User: The target is 3-hydroxylacyl-ACP dehydratase from Alphaproteobacteria: MLDRAGIAARIPHAGAMVLLDTVVASDGTTIHARTDSHRRPDNPLRRDGRLHAIAGSEYGAQAAAVHGPLQAGAHAVAQPGMVVSVRELNWTRARLDDIDGPLDVHATCLLATRQQLAYAFTLAHAGTTLVEGEVGIILS

The starting design is an 80-residue minibinder: MSDDDDDDDELLEKAQTESGRRIFSLLIDVVEELEKTSNKKEREEIIRRGRRELRKLFEEHIKKYPDYPPPIFPYLILLR

The two are predicted to dock like this:
Amino acid sequence: MLDRAGIAARIPHAGAMVLLDTVVASDGTTIHARTDSHRRPDNPLRRDGRLHAIAGSEYGAQAAAVHGPLQAGAHAVAQPGMVVSVRELNWTRARLDDIDGPLDVHATCLLATRQQLAYAFTLAHAGTTLVEGEVGIILS
Amino acid sequence: MSDDDDDDDELLEKAQTESGRRIFSLLIDVVEELEKTSNKKEREEIIRRGRRELRKLFEEHIKKYPDYPPPIFPYLILLR
Repeated sequence: MLDRAGIAARIPHAGAMVLLDTVVASDGTTIHARTDSHRRPDNPLRRDGRLHAIAGSEYGAQAAAVHGPLQAGAHAVAQPGMVVSVRELNWTRARLDDIDGPLDVHATCLLATRQQLAYAFTLAHAGTTLVEGEVGIILS
Repeated sequence: MSDDDDDDDELLEKAQTESGRRIFSLLIDVVEELEKTSNKKEREEIIRRGRRELRKLFEEHIKKYPDYPPPIFPYLILLR
């Protein structure tokens, strides 16, 4: 289990832009993270006080970004990378900030090469999927 | 121990927040336009315009903040 400080150390985000609170579990192909950041007033992706479901793509991207360093081992150095695409983005409701309870973010590695990764992701609350999509990552 | 790089983190957060707000506000606008029409040709134009605007925002971020990665991304692919 990895806390927010450990997540921030492994991804290229700082402060309130670190959207994930905990890595609950991970293995060689999957990661499960959890967060309450959709409820935080200082979430920088809010517009007019609301967090739109499309922000779920950033949640998925961060879960994908943190998974790479974790799967490389206990002493792995973070491999630089950048999310460059989002595909197949779908949601069942437009608004996330009013969900009373944590979001579960799951990401699954679909493709891993020396130069690129592709991950499928979901955001869920209490077992119900709210947002799903696919992110593409270029490694440097 | 924990905060030796506070100035860099503040600049990184500022850069990502500025661009993140612009990017996600644009994405919301694109989605709302798409919800107003089922015409395939109109939807393709909305997506094409959205991708063009996202590329502009990404390019502006890289020019203004060359040392700080943006949040997500230069490309918009919305499939419904």

Where do they meet?

Expert: The binder's first helix runs past the target's P12 to M17 loop, then P44, L45 and R47, and on to H52, I54, A55 and W91. Its second helix touches target M82, and its tail lies near target V83 to W91. All structures and outcomes here are computed predictions, untested by experiment. Each step edits the best design so far, called the template.

User: Binder S25, in the first helix, hydrogen-bonds to target R47 through both backbone and side chain. If S25Q were made, would predicted binding suffer?

Expert: Yes, it is predicted to suffer badly. Q25 rests against R47 without either hydrogen bond. Glutamine is polar too, but probably too long to reproduce serine's close fit.

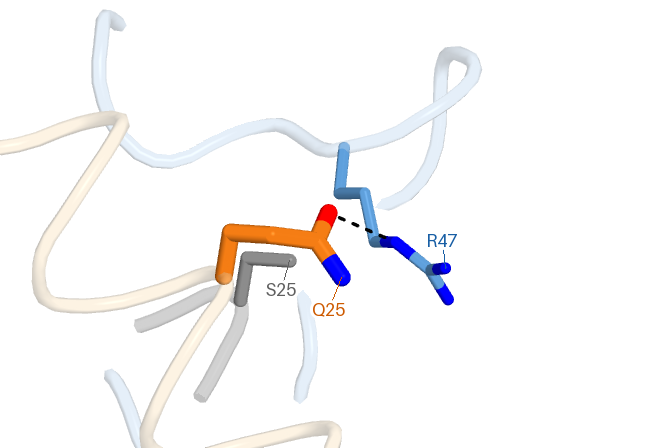
Binder edit S25Q beside target R47, with the old side chain gray, the new one orange and the target blue. In every panel, a dashed line is a polar contact in that particular model; only those that persist from model to model count as bonds in the text.

User: Binder Q16, in the same helix, hydrogen-bonds to the backbone of target P12 and touches H13 and M17. Would the Q16Y variant be expected to bind weaker than the template, or stronger?

Expert: Weaker, most likely. Y16 keeps only the H13 contact, and binder P71 also loses touch with target M17. The rigid ring seems a poor substitute for a flexible polar group reaching into this loop.

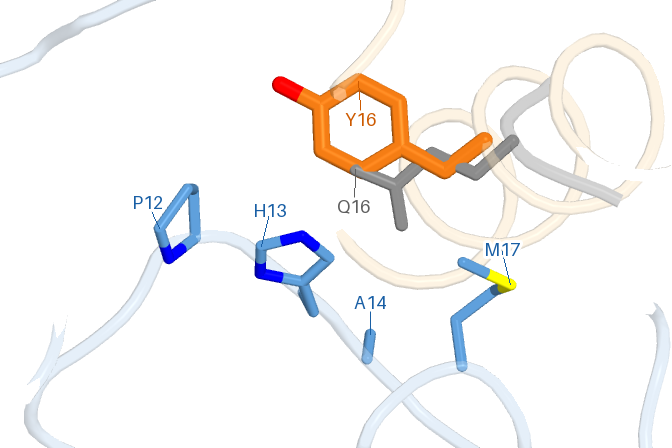
Q16Y with target P12, H13, A14 and M17.

User: Binder F24, midway along that helix, sits against target L45, I54 and A55. True or false: F24R would outperform the template in predicted binding.

Expert: False, it is predicted to underperform by a wide margin. No reliable bound arrangement emerges, so there are no new contacts to describe. A charged side chain presumably cannot replace the ring on this hydrophobic patch.

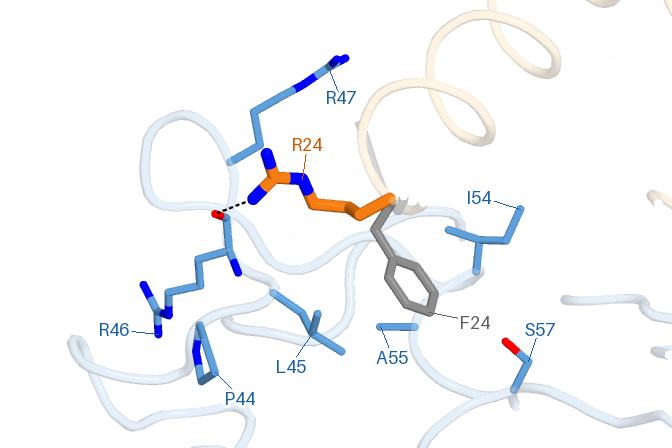
F24R with target residues including L45, R47, I54 and A55.

User: Binder V31, farther along the helix, touches target W91. Were the binder to carry V31L, how would it fare?

Expert: It is predicted to be on par with the template, so V31 stays. L31 keeps W91 and also reaches target I54. There appears to be room for a larger hydrophobic residue, but little reward for it.

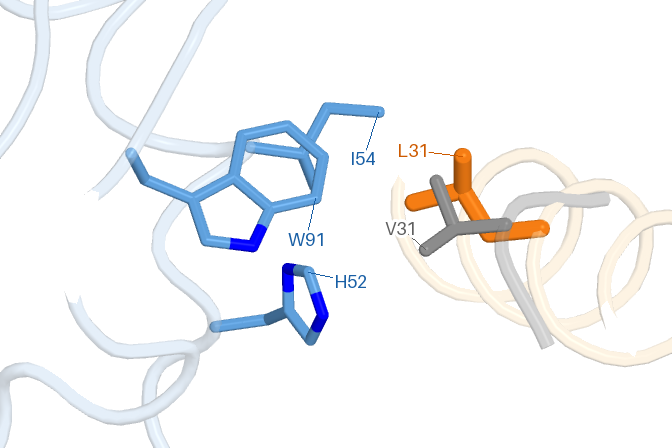
V31L with target H52, I54 and W91.

User: Binder E13, early in the helix, lies against target A14 and G15 and hydrogen-bonds to the backbone of A16. Does E13I cost us anything?

Expert: Yes, predicted binding drops. I13 still touches A14 and G15, but its side chain cannot form the hydrogen bond, which likely explains the loss. The contact between binder P71 and target M17 goes too.

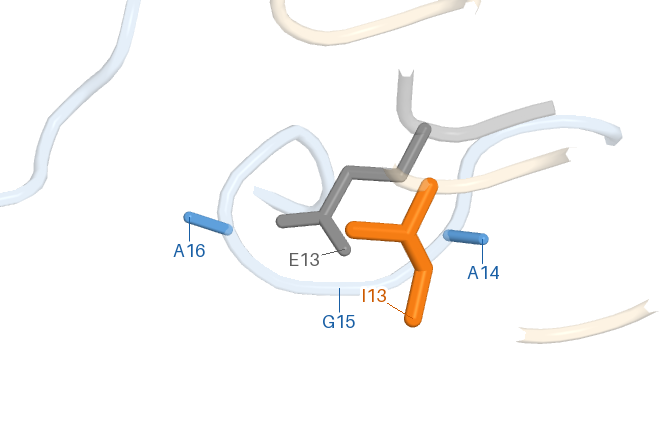
E13I with target A14, G15 and A16.

User: Binder P71, in the loop leading into the tail, touches target M17. If P71K were made, would modelled binding suffer?

Expert: No, it is actually predicted to improve, and P71K joins the template. K71 contacts target P12 and makes a backbone hydrogen bond with V83. The backbones of binder L76 and L78 now bond with those of target V84 and V86. Proline lacks a backbone NH and restricts the chain, so removing it may let the tail pair with the target strand; lysine's charge may be secondary.

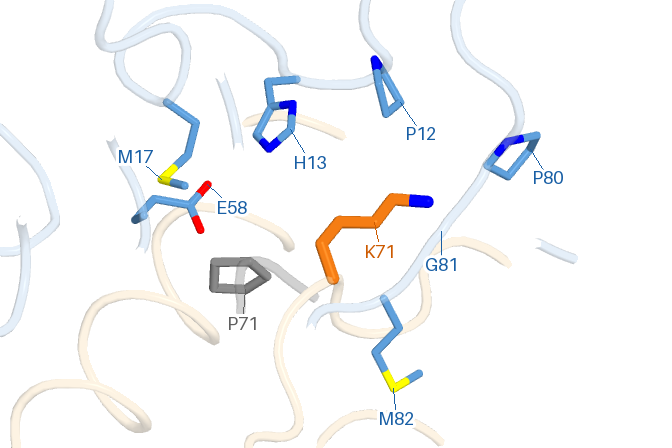
P71K with target residues including P12, M17, G81 and M82.

User: Binder I28, in the first helix, rests on target R47 and H52. Would the I28V variant be predicted to bind weaker than the new template, or stronger?

Expert: Weaker, by the prediction. V28 keeps both contacts and adds target I54, but binder S25 loses a hydrogen bond to R47. Binder T17 and L76 also lose their links to target M17 and V84. The smaller side chain may let the helix settle differently.

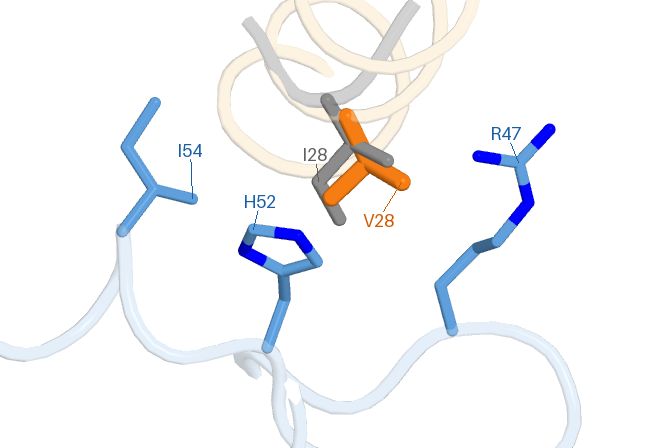
I28V with target R47, H52 and I54.

User: Binder P74, in the loop before the tail's strand, only grazes target V83 to V86. True or false: P74V would outperform the template.

Expert: False, it is expected to underperform. V74 brushes target P12, G81 and V83, while binder L76 and L78 lose their backbone bonds to the target. This proline may help by shaping the loop so that the strand lines up.

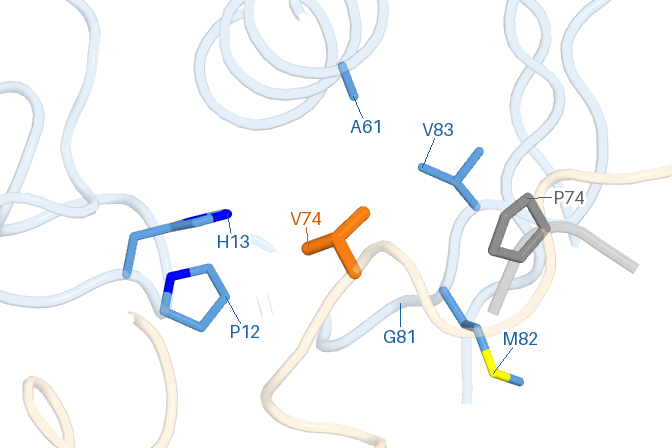
P74V, with the old binder laid onto the new pose, near target P12, G81, M82 and V83.

User: Binder S25 still has its hydrogen bonds to target R47. Were the binder to carry S25V, how would it fare?

Expert: Far worse than the template, as modelled. V25 touches R47 without hydrogen-bonding to it, and binder T17 and L76 lose their links to target M17 and V84. Valine is fairly small, but it is branched and has no hydroxyl, so compactness alone seems insufficient.

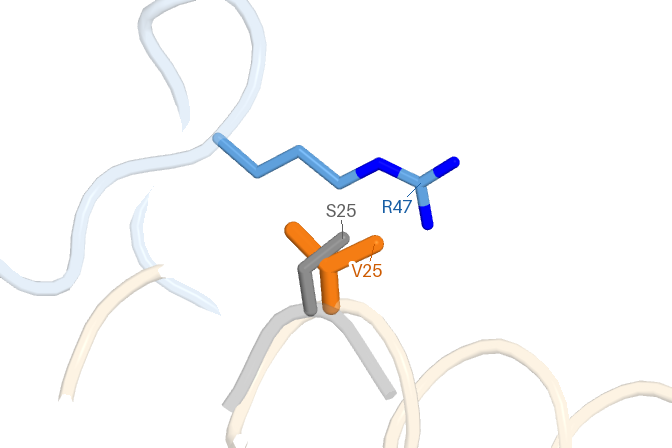
S25V with target R47.

User: Binder L76, in the tail's strand, makes a backbone hydrogen bond with target V84. Does L76N cost us anything?

Expert: No cost; predicted binding holds, and the template keeps L76. N76 bonds through its backbone to target V84 and V86 and touches S85. Binder L79 gains contact with target W91, and binder R80 a backbone bond with target L89. These additions bring no clear gain, which the contacts alone do not explain.

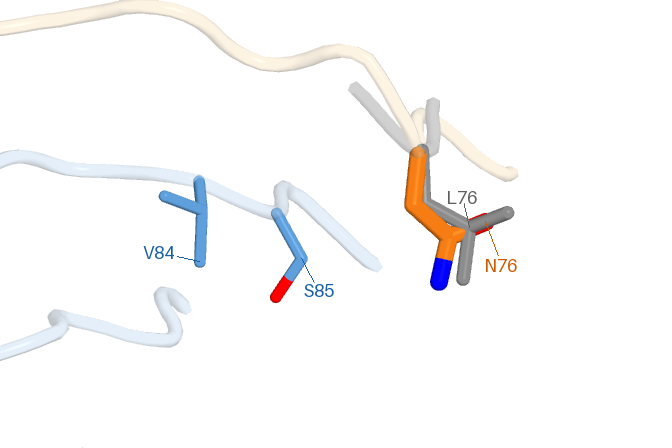
L76N with target V84 and S85.

User: In this template, binder F24 contacts target L45, I54, A55 and E58. If F24D were made, would predicted binding suffer?

Expert: Yes, severely, and the prediction cannot place the binder with any certainty. Aspartate would leave the hydrophobic patch poorly covered and bring a negative charge near E58. With arginine also faring badly, loss of the large nonpolar ring is the likely common cause.

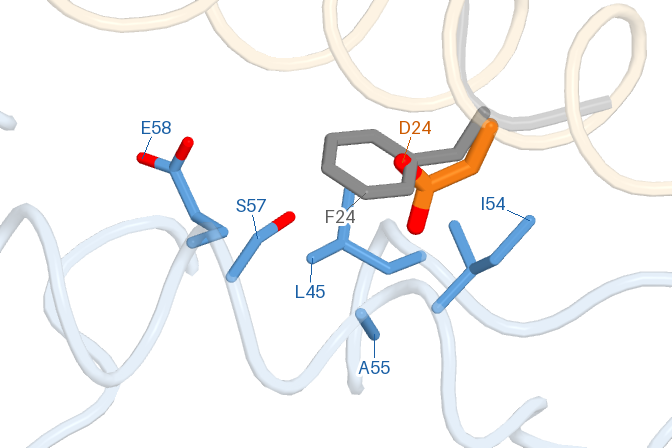
F24D with target L45, I54, A55, S57 and E58.

User: Next is S25Q, now with P71K present, again replacing the serine that hydrogen-bonds to target R47. Would modelled binding be weaker than the template's, or stronger?

Expert: Much weaker, most likely. Q25 again merely leans on R47. Binder L79 gains target W91, but binder T17 loses target M17, and the backbone bonds from binder L76 and L78 disappear. The altered tail apparently cannot make up for losing the serine.

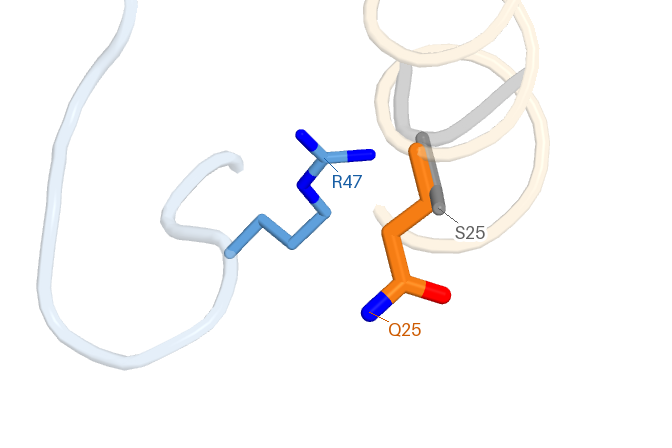
S25Q with target R47.

User: Binder R80, the chain's end, has only glancing contact with target E88, L89 and N90. True or false: R80N would outperform the template.

Expert: False, the two are predicted to tie, so R80 stays. N80 skims the same residues just as lightly. In this template the terminal side chain seems to contribute little.

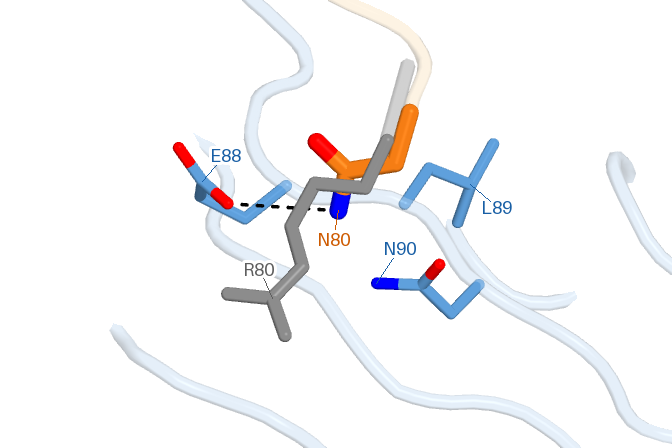
R80N with target E88, L89 and N90.

User: Binder Q16 now hydrogen-bonds to the backbones of target P12 and A14 and touches H13 and M17. How would a binder carrying Q16E fare?

Expert: Level with the template in the prediction, so Q16 stays. E16 hydrogen-bonds to H13 and the A14 backbone, and still touches H13 and M17. Binder L12, K71 and F73 gain interactions with target H13, P12 and V84, respectively, while binder L76 and L78 lose their backbone bonds. These changes may cancel out. Unlike tyrosine, glutamate preserves glutamine's shape, which probably suits the loop.

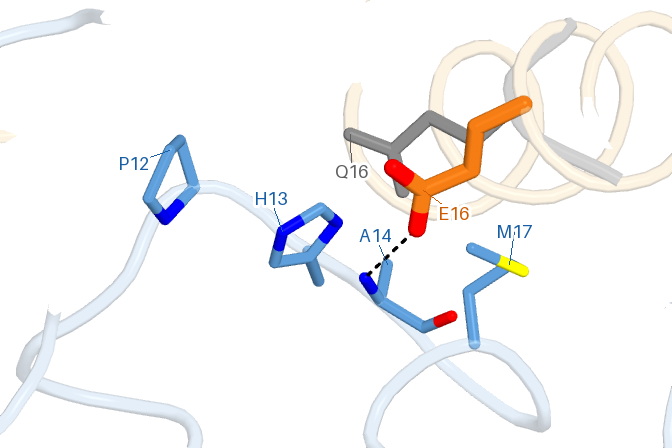
Q16E with target P12, H13, A14 and M17.

User: Binder I28 lies against target R47 and H52. Does I28T cost us anything?

Expert: Yes, some predicted binding is lost. T28 touches the same residues, but binder S25 loses its hydrogen bonds to R47, and binder T17 parts from target M17. Valine disturbs S25 too, suggesting that isoleucine's bulk helps maintain the geometry around R47.

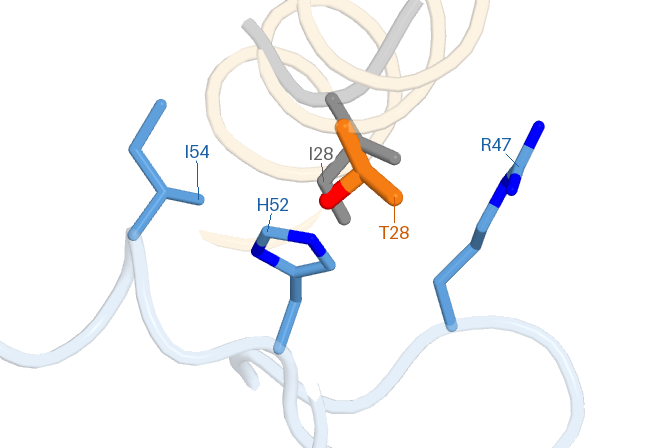
I28T with target R47, H52 and I54.

User: Binder V31 sits against target W91. If V31K were made, would computed binding suffer?

Expert: Yes, the predicted loss is large. K31 still touches W91, but binder T17 loses target M17, and binder L78 its backbone bond with target V86. Since leucine is tolerated, the likely trouble is a charge in nonpolar surroundings more than added size.

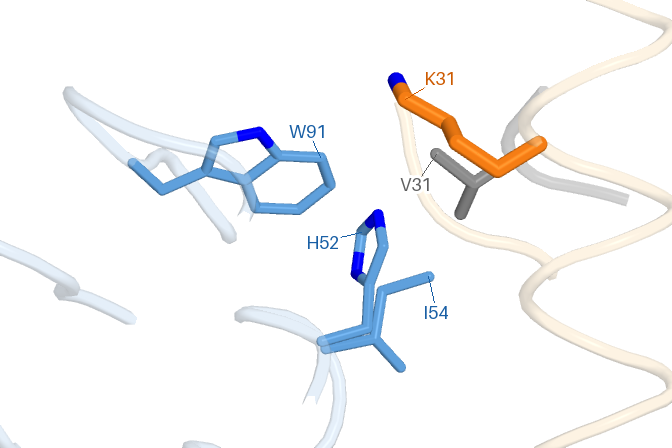
V31K with target H52, I54 and W91.

User: Binder L78, in the strand, makes a backbone hydrogen bond with target V86. Would the L78E variant be expected to bind weaker than the template, or stronger?

Expert: Stronger, the prediction says, and L78E is carried forward. E78 makes backbone bonds with target V86, E88 and L89 and lies against R87. Binder I72, L76 and L79 gain contacts with target V83, R87 and W91, respectively, though binder T17 loses target M17. Glutamate may suit the positive R87 and help the strand pair farther along, although no salt bridge between them is modelled.

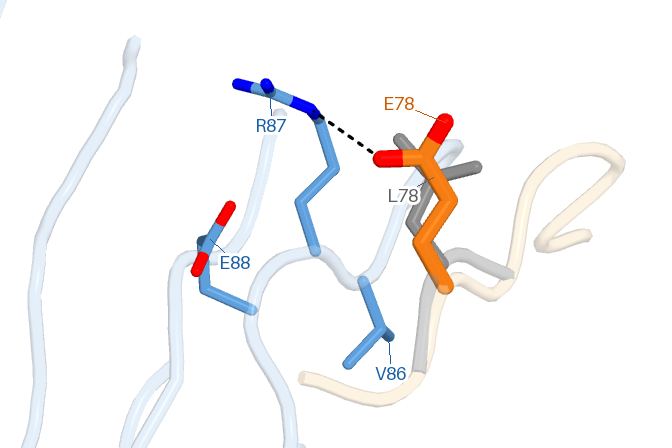
L78E with target V86, R87 and E88.

User: Binder L76 now touches target S85 and R87 and makes a backbone bond with V86. True or false: L76F would outperform the template.

Expert: False, a tie is predicted, and L76 stays. F76 keeps S85 and V86, adds a backbone bond with target V84 and gives up R87. With asparagine also tolerated, this position seems to work mainly through its backbone.

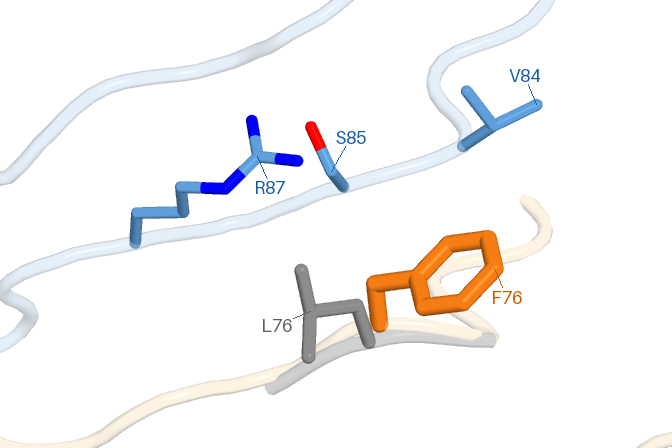
L76F with target V84, S85 and R87.

User: Which design comes out best overall?

Expert: The P71K/L78E design, which has a confidently modelled interface and is predicted to bind far better than the start. Its sequence is: MSDDDDDDDELLEKAQTESGRRIFSLLIDVVEELEKTSNKKEREEIIRRGRRELRKLFEEHIKKYPDYPPKIFPYLIELR

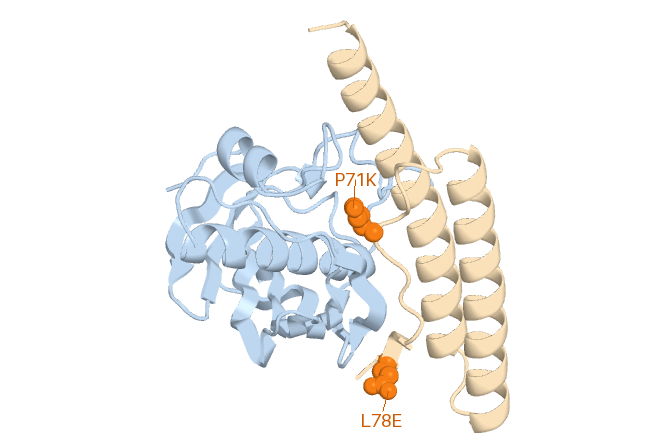
The whole final complex, with the target pale blue, the binder pale orange and the P71K/L78E side chains as orange spheres.

User: What does this target want from a binder?

Expert: The predictions favor a closely fitted helix and a tail that pairs with the target's strand. On the binder's helix, they favor a large nonpolar F24 over target L45, I54 and A55, and valine or leucine at 31 against target W91. Target R47 is best served by the binder's small, hydrogen-bonding S25 with bulky I28 beside it; binder D29 and E32 add salt bridges, though no step tests them. Facing the target's P12 to M17 loop, polar side chains are preferred: glutamate at binder 13, and glutamine or glutamate at 16.

In the tail, the predictions favor backbone pairing along target V83 to L89, with lysine replacing binder P71, P74 retained, and glutamate at 78 beside target R87. Binder position 76 accepts varied side chains. Position 80 accepts asparagine before L78E, but in the final design R80 forms a salt bridge with target E132, so that freedom may not carry over.

They argue against charge at binder 24 or 31, larger residues at 25, smaller ones at 28, isoleucine at 13 and tyrosine at 16. Extra contacts alone do not guarantee better predicted binding.